# A nanobody against a DRBM domain-containing protein

The nanobody covers a patch of beta strands, the edge of a neighbouring helix and a loop near the C-terminus of its target, a DRBM domain-containing protein from Euteleostomi. This surface mixes aliphatic side chains with polar and basic ones.

Target sequence: MNPISRLAQIQQAKKEKEPEYLLLSERGMPRRREFIMQVKVCGEVATGTGPNKKVAKRNAAEAMLLQLGYKASTCPQSPTEVITHYNPSLKYITPL

Starting nanobody: QVQLQESGGGLVQAGGSLRLSCTYSGQDSDMVGIGWFRQAPGKERETVATIYSGEDGTQYADAVKGRFTISRDNAKDTVYLEMNSLKPEDTAVYYCASLLVYRNRVRVDNWGQGTQVTVSS

All structures and binding outcomes here come from a predictive model, and none has been measured. Residues are numbered sequentially along each chain, without an antibody numbering scheme.

At the start, the binder's CDR1 meets target Ser25 and Arg27, while CDR2 lies along target Leu22 and Leu24 and forms a salt bridge to Lys53. CDR3 reaches target Leu24 and Thr47, and shares the target's C-terminal loop with several framework residues. Each variant is built on the baseline, the best design so far, and compared with it.

1. With p.Asp56Glu/p.Arg107Trp, predicted affinity falls sharply. In the starting design, binder Asp56 grazes target Leu22, and binder Arg107 rests against target Lys91 and Tyr92. The variant cannot be placed reliably on the target, so the effects of the longer acid and the bulky indole cannot be separated.

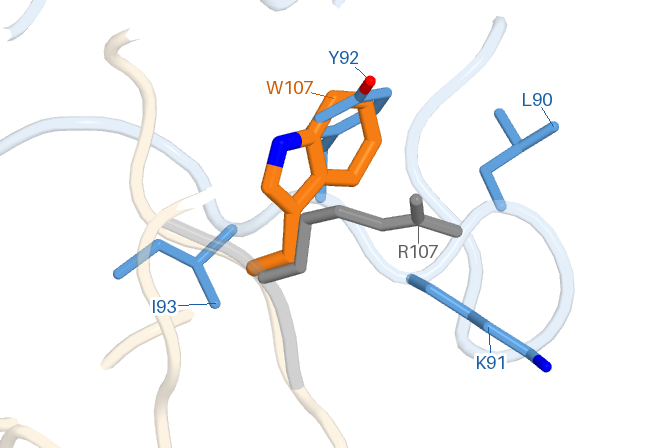
The p.Arg107Trp mutation is overlaid on the earlier pose, with the old side chain gray, the new one orange and target Leu90, Lys91, Tyr92 and Ile93 blue. The close-ups each come from a single predicted structure, whose polar contacts are dashed; the text counts only contacts that most of the models share.

2. The single mutation p.Arg105Leu gives a far poorer predicted binder. Binder Arg105 lies against target Tyr92, and with leucine no dependable arrangement emerges. Hydrophobic bulk is apparently not enough here, and the position may need the reach or charge of a basic side chain.

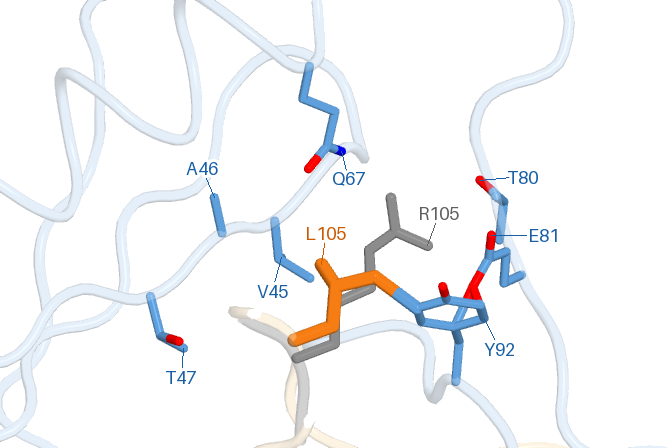
The p.Arg105Leu mutation is shown with target residues including Val45, Thr47, Gln67 and Tyr92.

3. For p.Asp30Leu/p.Arg107Asn, predicted affinity is about unchanged, and the baseline stays. Binder position 30 trades its salt bridge with target Arg27 for a glancing contact. Binder Asn107 lies along target Leu90, Lys91 and Tyr92 and hydrogen-bonds to the Tyr92 backbone. The loss and gain may cancel, or neither may matter much.

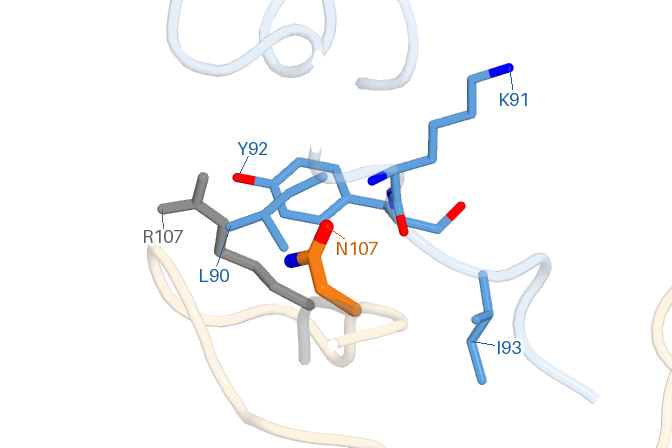
The p.Arg107Asn mutation appears beside target Leu90, Lys91, Tyr92 and Ile93.

4. The variant p.Gln59Leu/p.Asn104His comes out ahead in the prediction and becomes the baseline. Binder Leu59 leaves target Leu22 but stays against Leu96, a suitably nonpolar partner. Where binder Asn104 hydrogen-bonded to target Thr47, histidine adds main-chain pairing with that residue and touches target Ala63. The pose also shifts: binder Met31, Val32 and Ser53 gain contacts with target Arg27, Ile36 and Ser25, respectively. Binder Asp30 loses its salt bridge, and binder Val32 and Tyr52 leave target Ser25 and Leu22. Neither mutation can be credited alone.

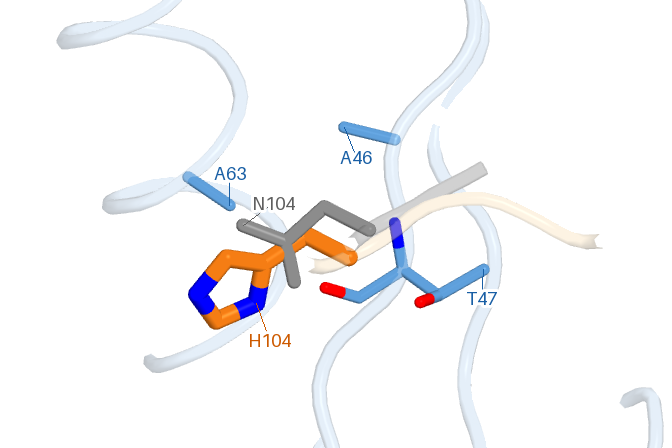
The p.Asn104His mutation is shown with target Ala46, Thr47 and Ala63.

5. Together, p.Asp56Leu/p.Arg107Leu are predicted to be very harmful. Binder Asp56 now sits against target Leu22 and Leu23 and hydrogen-bonds to the Leu23 backbone, whereas binder Arg107 has no stable partner. The variant's placement is uncertain. Losing the aspartate is a plausible cause, since a leucine side chain cannot hydrogen-bond, but that change is not isolated.

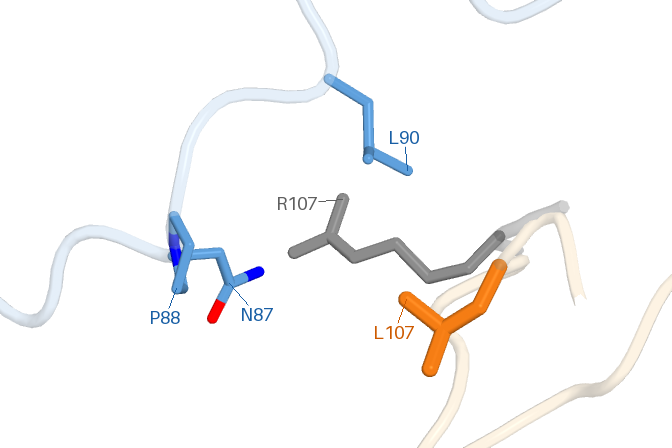
The p.Arg107Leu mutation is overlaid on the earlier pose near target Asn87, Pro88 and Leu90.

6. Predicted affinity is much lower with p.Gly54Asn/p.Asp56Thr. In the baseline, binder Gly54 and Asp56 pair their backbones with target Leu24 and Leu23, respectively. The variant yields no convincing complex. Replacing a flexible glycine or adding a beta-branched threonine could each distort this stretch of CDR2.

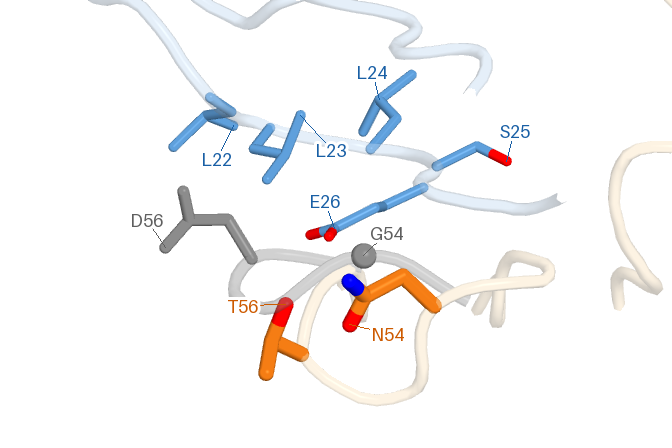
The p.Gly54Asn/p.Asp56Thr mutations are overlaid on the earlier pose beside target Leu22 through Glu26.

7. On its own, p.Val101Asn comes out far behind in the prediction. Binder Val101 makes a nonpolar contact with target Ile36, and the variant has no well-defined position on the target. Asparagine is similar in size but polar, which suggests that this site needs a hydrophobic side chain.

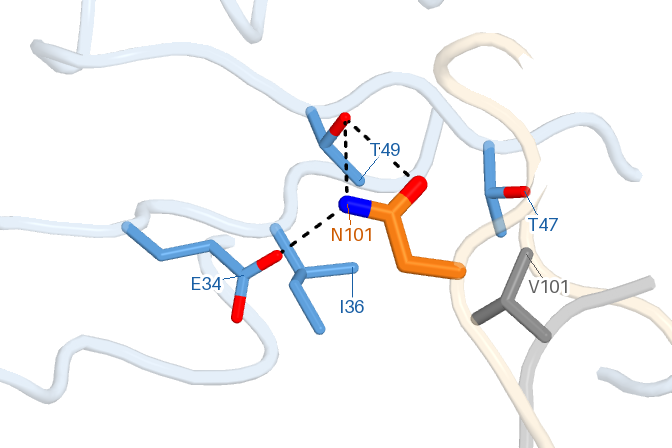
The p.Val101Asn mutation is shown with target Glu34, Ile36, Thr47 and Thr49.

8. With p.Asp30Ser/p.Arg107Lys, predicted affinity rises, and both mutations are carried forward. Binder position 30 only brushes target Arg27, before and after. Binder Lys107 settles against target Tyr92, where the arginine had no lasting contact. Binder Arg105 also gains contact with that tyrosine, and binder Val106 pairs its backbone with target Ile93. Better seating of CDR3 may explain the gain, though either mutation could contribute.

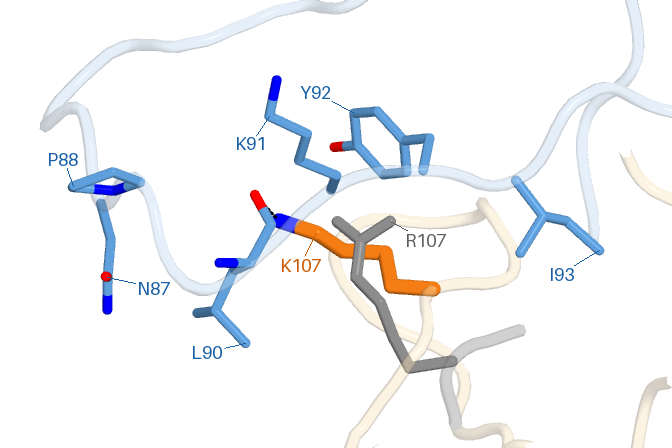
The p.Arg107Lys mutation appears with target residues including Lys91, Tyr92 and Ile93.

9. The mutation p.Thr58Ile is predicted to be helpful and joins the baseline. Neither threonine nor isoleucine at this CDR2 position touches the target consistently, so the contacts do not explain the result. An indirect effect on the binder's own conformation is possible.

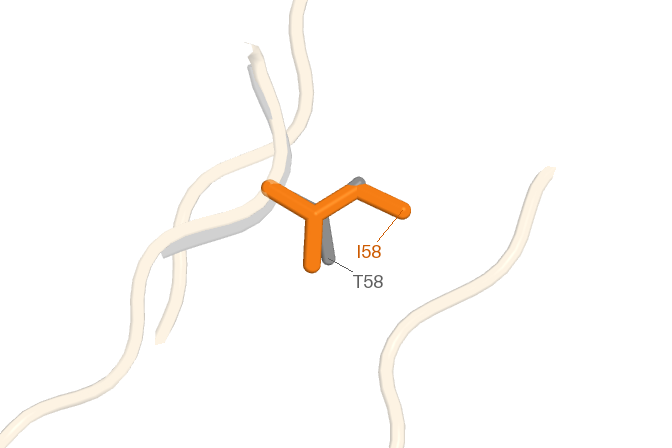
The p.Thr58Ile mutation is shown with no target residue near enough to draw.

10. Introducing p.Ser53Glu makes predicted affinity fall steeply. Binder Ser53 pairs its main chain with target Leu24 and hydrogen-bonds to target Ser25 and the Glu26 backbone. Glutamate keeps only the main-chain pairing, probably because a long carboxylate cannot replace a small hydroxyl donor. Binder Val32 also loses target Ile36, and binder Thr47 and Asp56 lose bonds to the backbones of target Thr94 and Leu23. A new contact between binder Val101 and target Thr47 does not compensate.

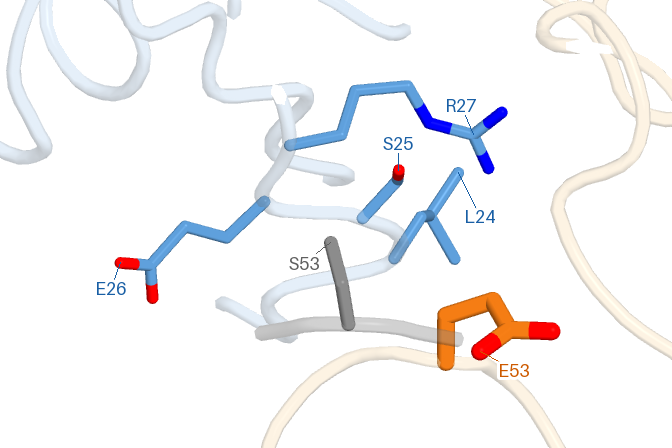
The p.Ser53Glu mutation is shown beside target Leu24, Ser25, Glu26 and Arg27.

11. The variant p.Gly54Asn is a much poorer predicted binder. Binder Asn54 keeps glycine's backbone bond to target Leu24 and adds contacts with Leu23 and Leu24. However, binder Ser53 loses its bond to target Glu26, and binder Asp56 loses both target Leu22 and its main-chain pairing with Leu23. Making room for a side chain here seems to pull the neighbours out of place.

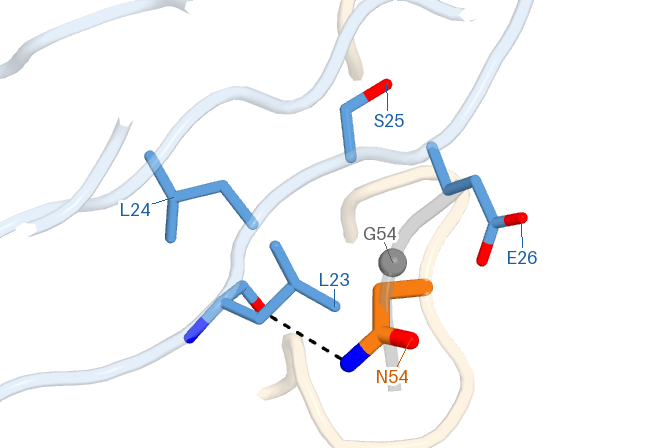
The p.Gly54Asn mutation appears with target Leu23, Leu24, Ser25 and Glu26.

12. The pair p.Val32Gly/p.Glu55Arg comes out far behind in the prediction. In the baseline, binder Val32 touches target Ile36, while binder Glu55 lies on target Leu23 and forms a salt bridge with target Lys53. No reliable complex is obtained for the variant. Glycine removes a hydrophobic side chain and arginine would face a like charge, so either could be responsible.

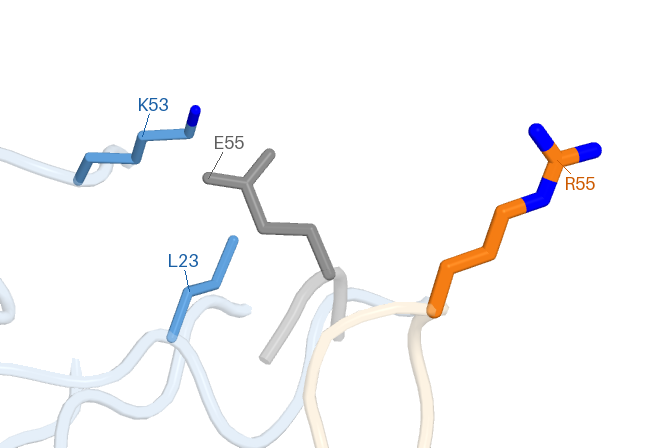
The p.Glu55Arg mutation is overlaid on the earlier pose with target Leu23 and Lys53.

13. For p.Gly54Tyr/p.Val101Pro, predicted affinity is far lower. These mutations alter the binder residues that meet the target's Leu24 backbone and Ile36, and the resulting placement is unresolved. A tyrosine ring may crowd CDR2, while proline, although nonpolar, may bend CDR3 unfavourably.

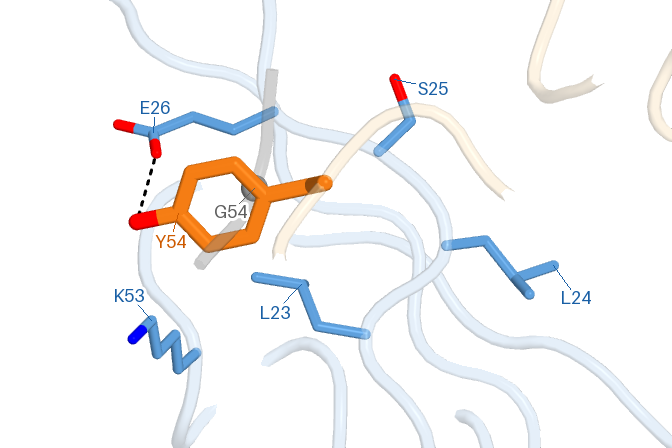
The p.Gly54Tyr mutation is shown with target Leu23 through Glu26 and Lys53.

14. The combination p.Gly54Lys/p.Tyr102Ile is predicted to be strongly harmful. It replaces the binder glycine paired with target Leu24 and removes an aromatic ring that rests on target Tyr92. The modelled complex is too uncertain to interpret. The result fits a need for glycine at binder position 54, but says little about position 102 alone.

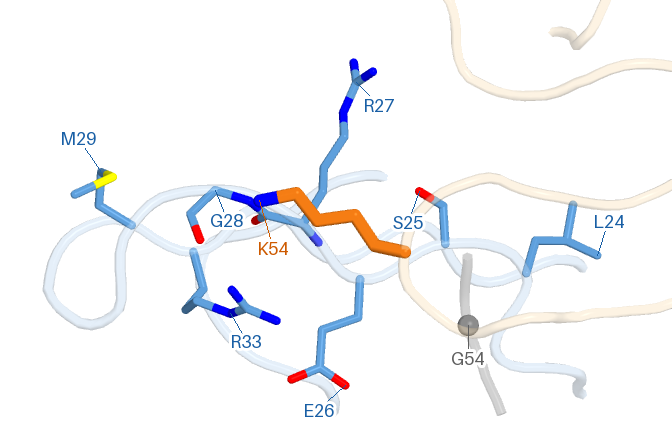
The p.Gly54Lys mutation is overlaid on the earlier pose near target Leu24 through Met29 and Arg33.

15. Predicted affinity falls a long way with p.Ser53Glu/p.Tyr102Ala. Binder Glu53 again keeps the backbone pairing with target Leu24 but lacks serine's bonds to Ser25 and Glu26. Binder Ala102 hardly reaches target Tyr92, and binder Asp56 loses target Leu22. Given its effect alone, the glutamate could account for this outcome.

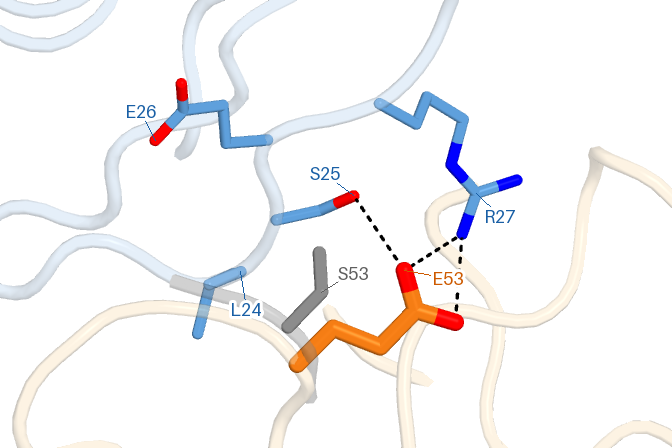
The p.Ser53Glu mutation appears alongside target Leu24 through Arg27.

16. With p.Val32Ile/p.Arg105Lys, the design is a better predicted binder and becomes the baseline. Binder Ile32 keeps the contact with target Ile36 and offers it more nonpolar surface. Binder Lys105 gives up arginine's hydrogen bond to target Gln67 and its contacts with Pro88 and Tyr92, only skimming target Val45, Thr47 and Gln67. Binder Trp111 replaces Val106 against target Ile93, and binder Lys107 leaves target Lys91 and Tyr92. Improved hydrophobic packing may outweigh these losses, but the contacts give no clear explanation.

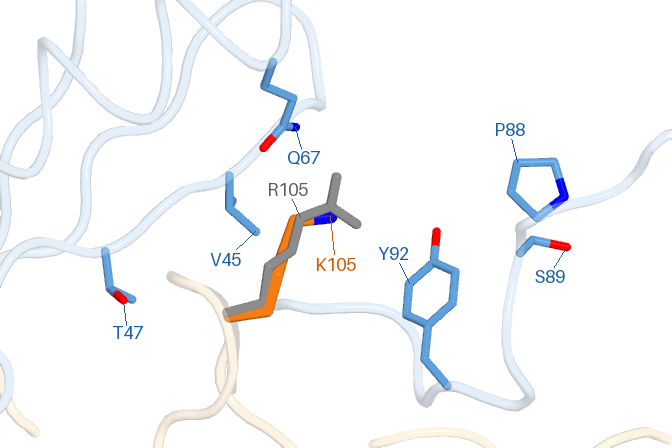
The p.Arg105Lys mutation is shown with target residues including Val45, Thr47, Gln67 and Tyr92.

17. The variant p.Ser53Glu/p.Lys107Arg has much lower predicted affinity. Binder Glu53 loses all of serine's hydrogen bonds and only grazes target Leu24 and Arg27. Binder Arg107 reaches target Leu90 and Tyr92, where lysine had no firm contact, and binder Tyr102 and Val108 gain target Leu90 and Ile93. Extra contact with the loop apparently cannot make up for a disrupted fit along the strand.

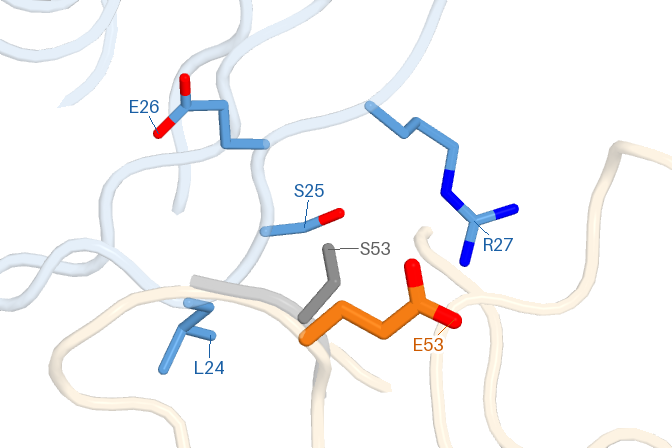
The p.Ser53Glu mutation is drawn with target Leu24, Ser25, Glu26 and Arg27.

18. The pair p.Lys105Arg/p.Asp109Asn comes out roughly level in the prediction and is not kept. Binder Arg105 lies against target Val45 and Tyr92, in place of lysine's marginal contacts, and binder Lys107 regains that tyrosine. Binder position 109 has no regular partner with either side chain. The added contacts bring no evident predicted benefit.

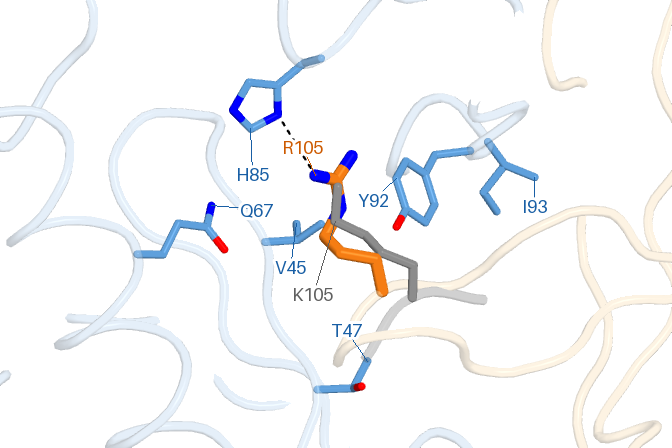
The p.Lys105Arg mutation appears with target residues including Val45, Thr47, Gln67 and Tyr92.

19. Making p.Ile32Lys/p.Val101Phe gives a far poorer predicted binder. Both of the baseline residues lean on target Ile36, and the variant finds no trustworthy placement. A charge beside this hydrophobic spot, an oversized ring, or both may spoil the fit.

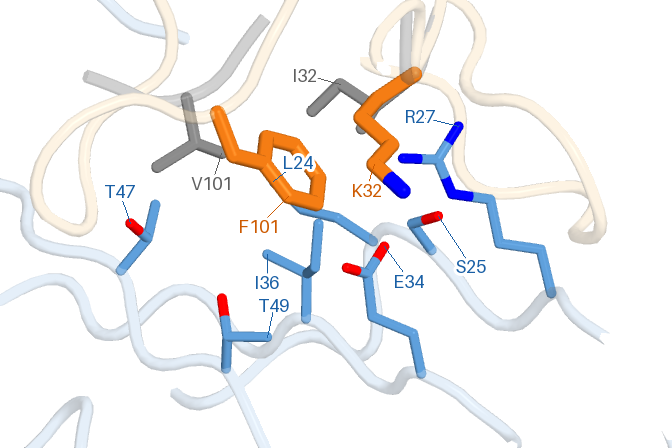
The p.Ile32Lys/p.Val101Phe mutations are overlaid on the earlier pose with target residues including Leu24, Ile36 and Thr47.

The best design overall is variant 16, which carries p.Asp30Ser/p.Val32Ile/p.Thr58Ile/p.Gln59Leu/p.Asn104His/p.Arg105Lys/p.Arg107Lys. It comes out far ahead of the starting nanobody in the prediction, and its interface is modelled with confidence.

Final nanobody: QVQLQESGGGLVQAGGSLRLSCTYSGQDSSMIGIGWFRQAPGKERETVATIYSGEDGILYADAVKGRFTISRDNAKDTVYLEMNSLKPEDTAVYYCASLLVYRHKVKVDNWGQGTQVTVSS

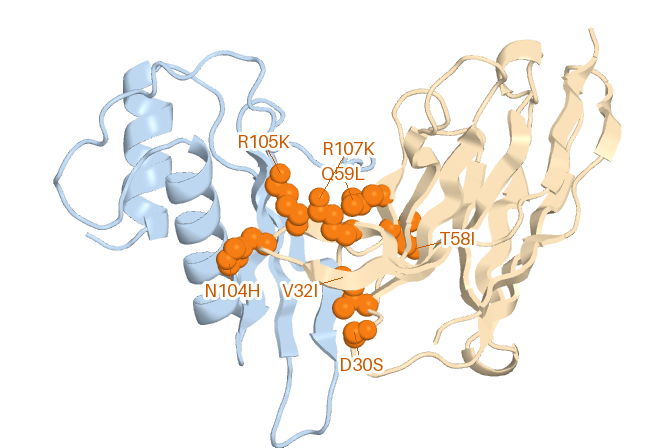
The whole final complex is shown with the target pale blue, the binder pale orange and the side chains that differ from the start as orange spheres.

Above all, the predictions favor a CDR2 that pairs its backbone with target Leu23 and Leu24. In the binder, that means a small hydrogen-bonding serine at 53 and glycine at 54. They also support keeping binder Glu55 opposite target Lys53 and binder Asp56 beside target Leu23, although these acids are changed only alongside other mutations.

Around that strand, the favored design sets aliphatic binder residues Ile32 and Val101 against target Ile36. Binder His104 bonds to target Thr47, and the backbones of binder Ser29 and Met31 hold target Arg27 without needing an acid at position 30. The target's C-terminal loop meets a largely hydrophobic surface, with binder Phe37 and Trp111 on target Ile93, and binder Thr47 and Leu59 on target Leu96. Either lysine or arginine suits binder position 105, and isoleucine is preferred to threonine at 58 despite having no consistent contact.

The clearest things to avoid in the binder are glutamate at 53, a side chain at 54, polar asparagine at 101 and leucine at 105. Glycine or lysine at 32, charge reversal at 55 and proline or phenylalanine at 101 are also suspect, on evidence from paired mutations. Overall, the predictions favor preserving the hydrogen bonds along the target strand over gaining contacts at their expense.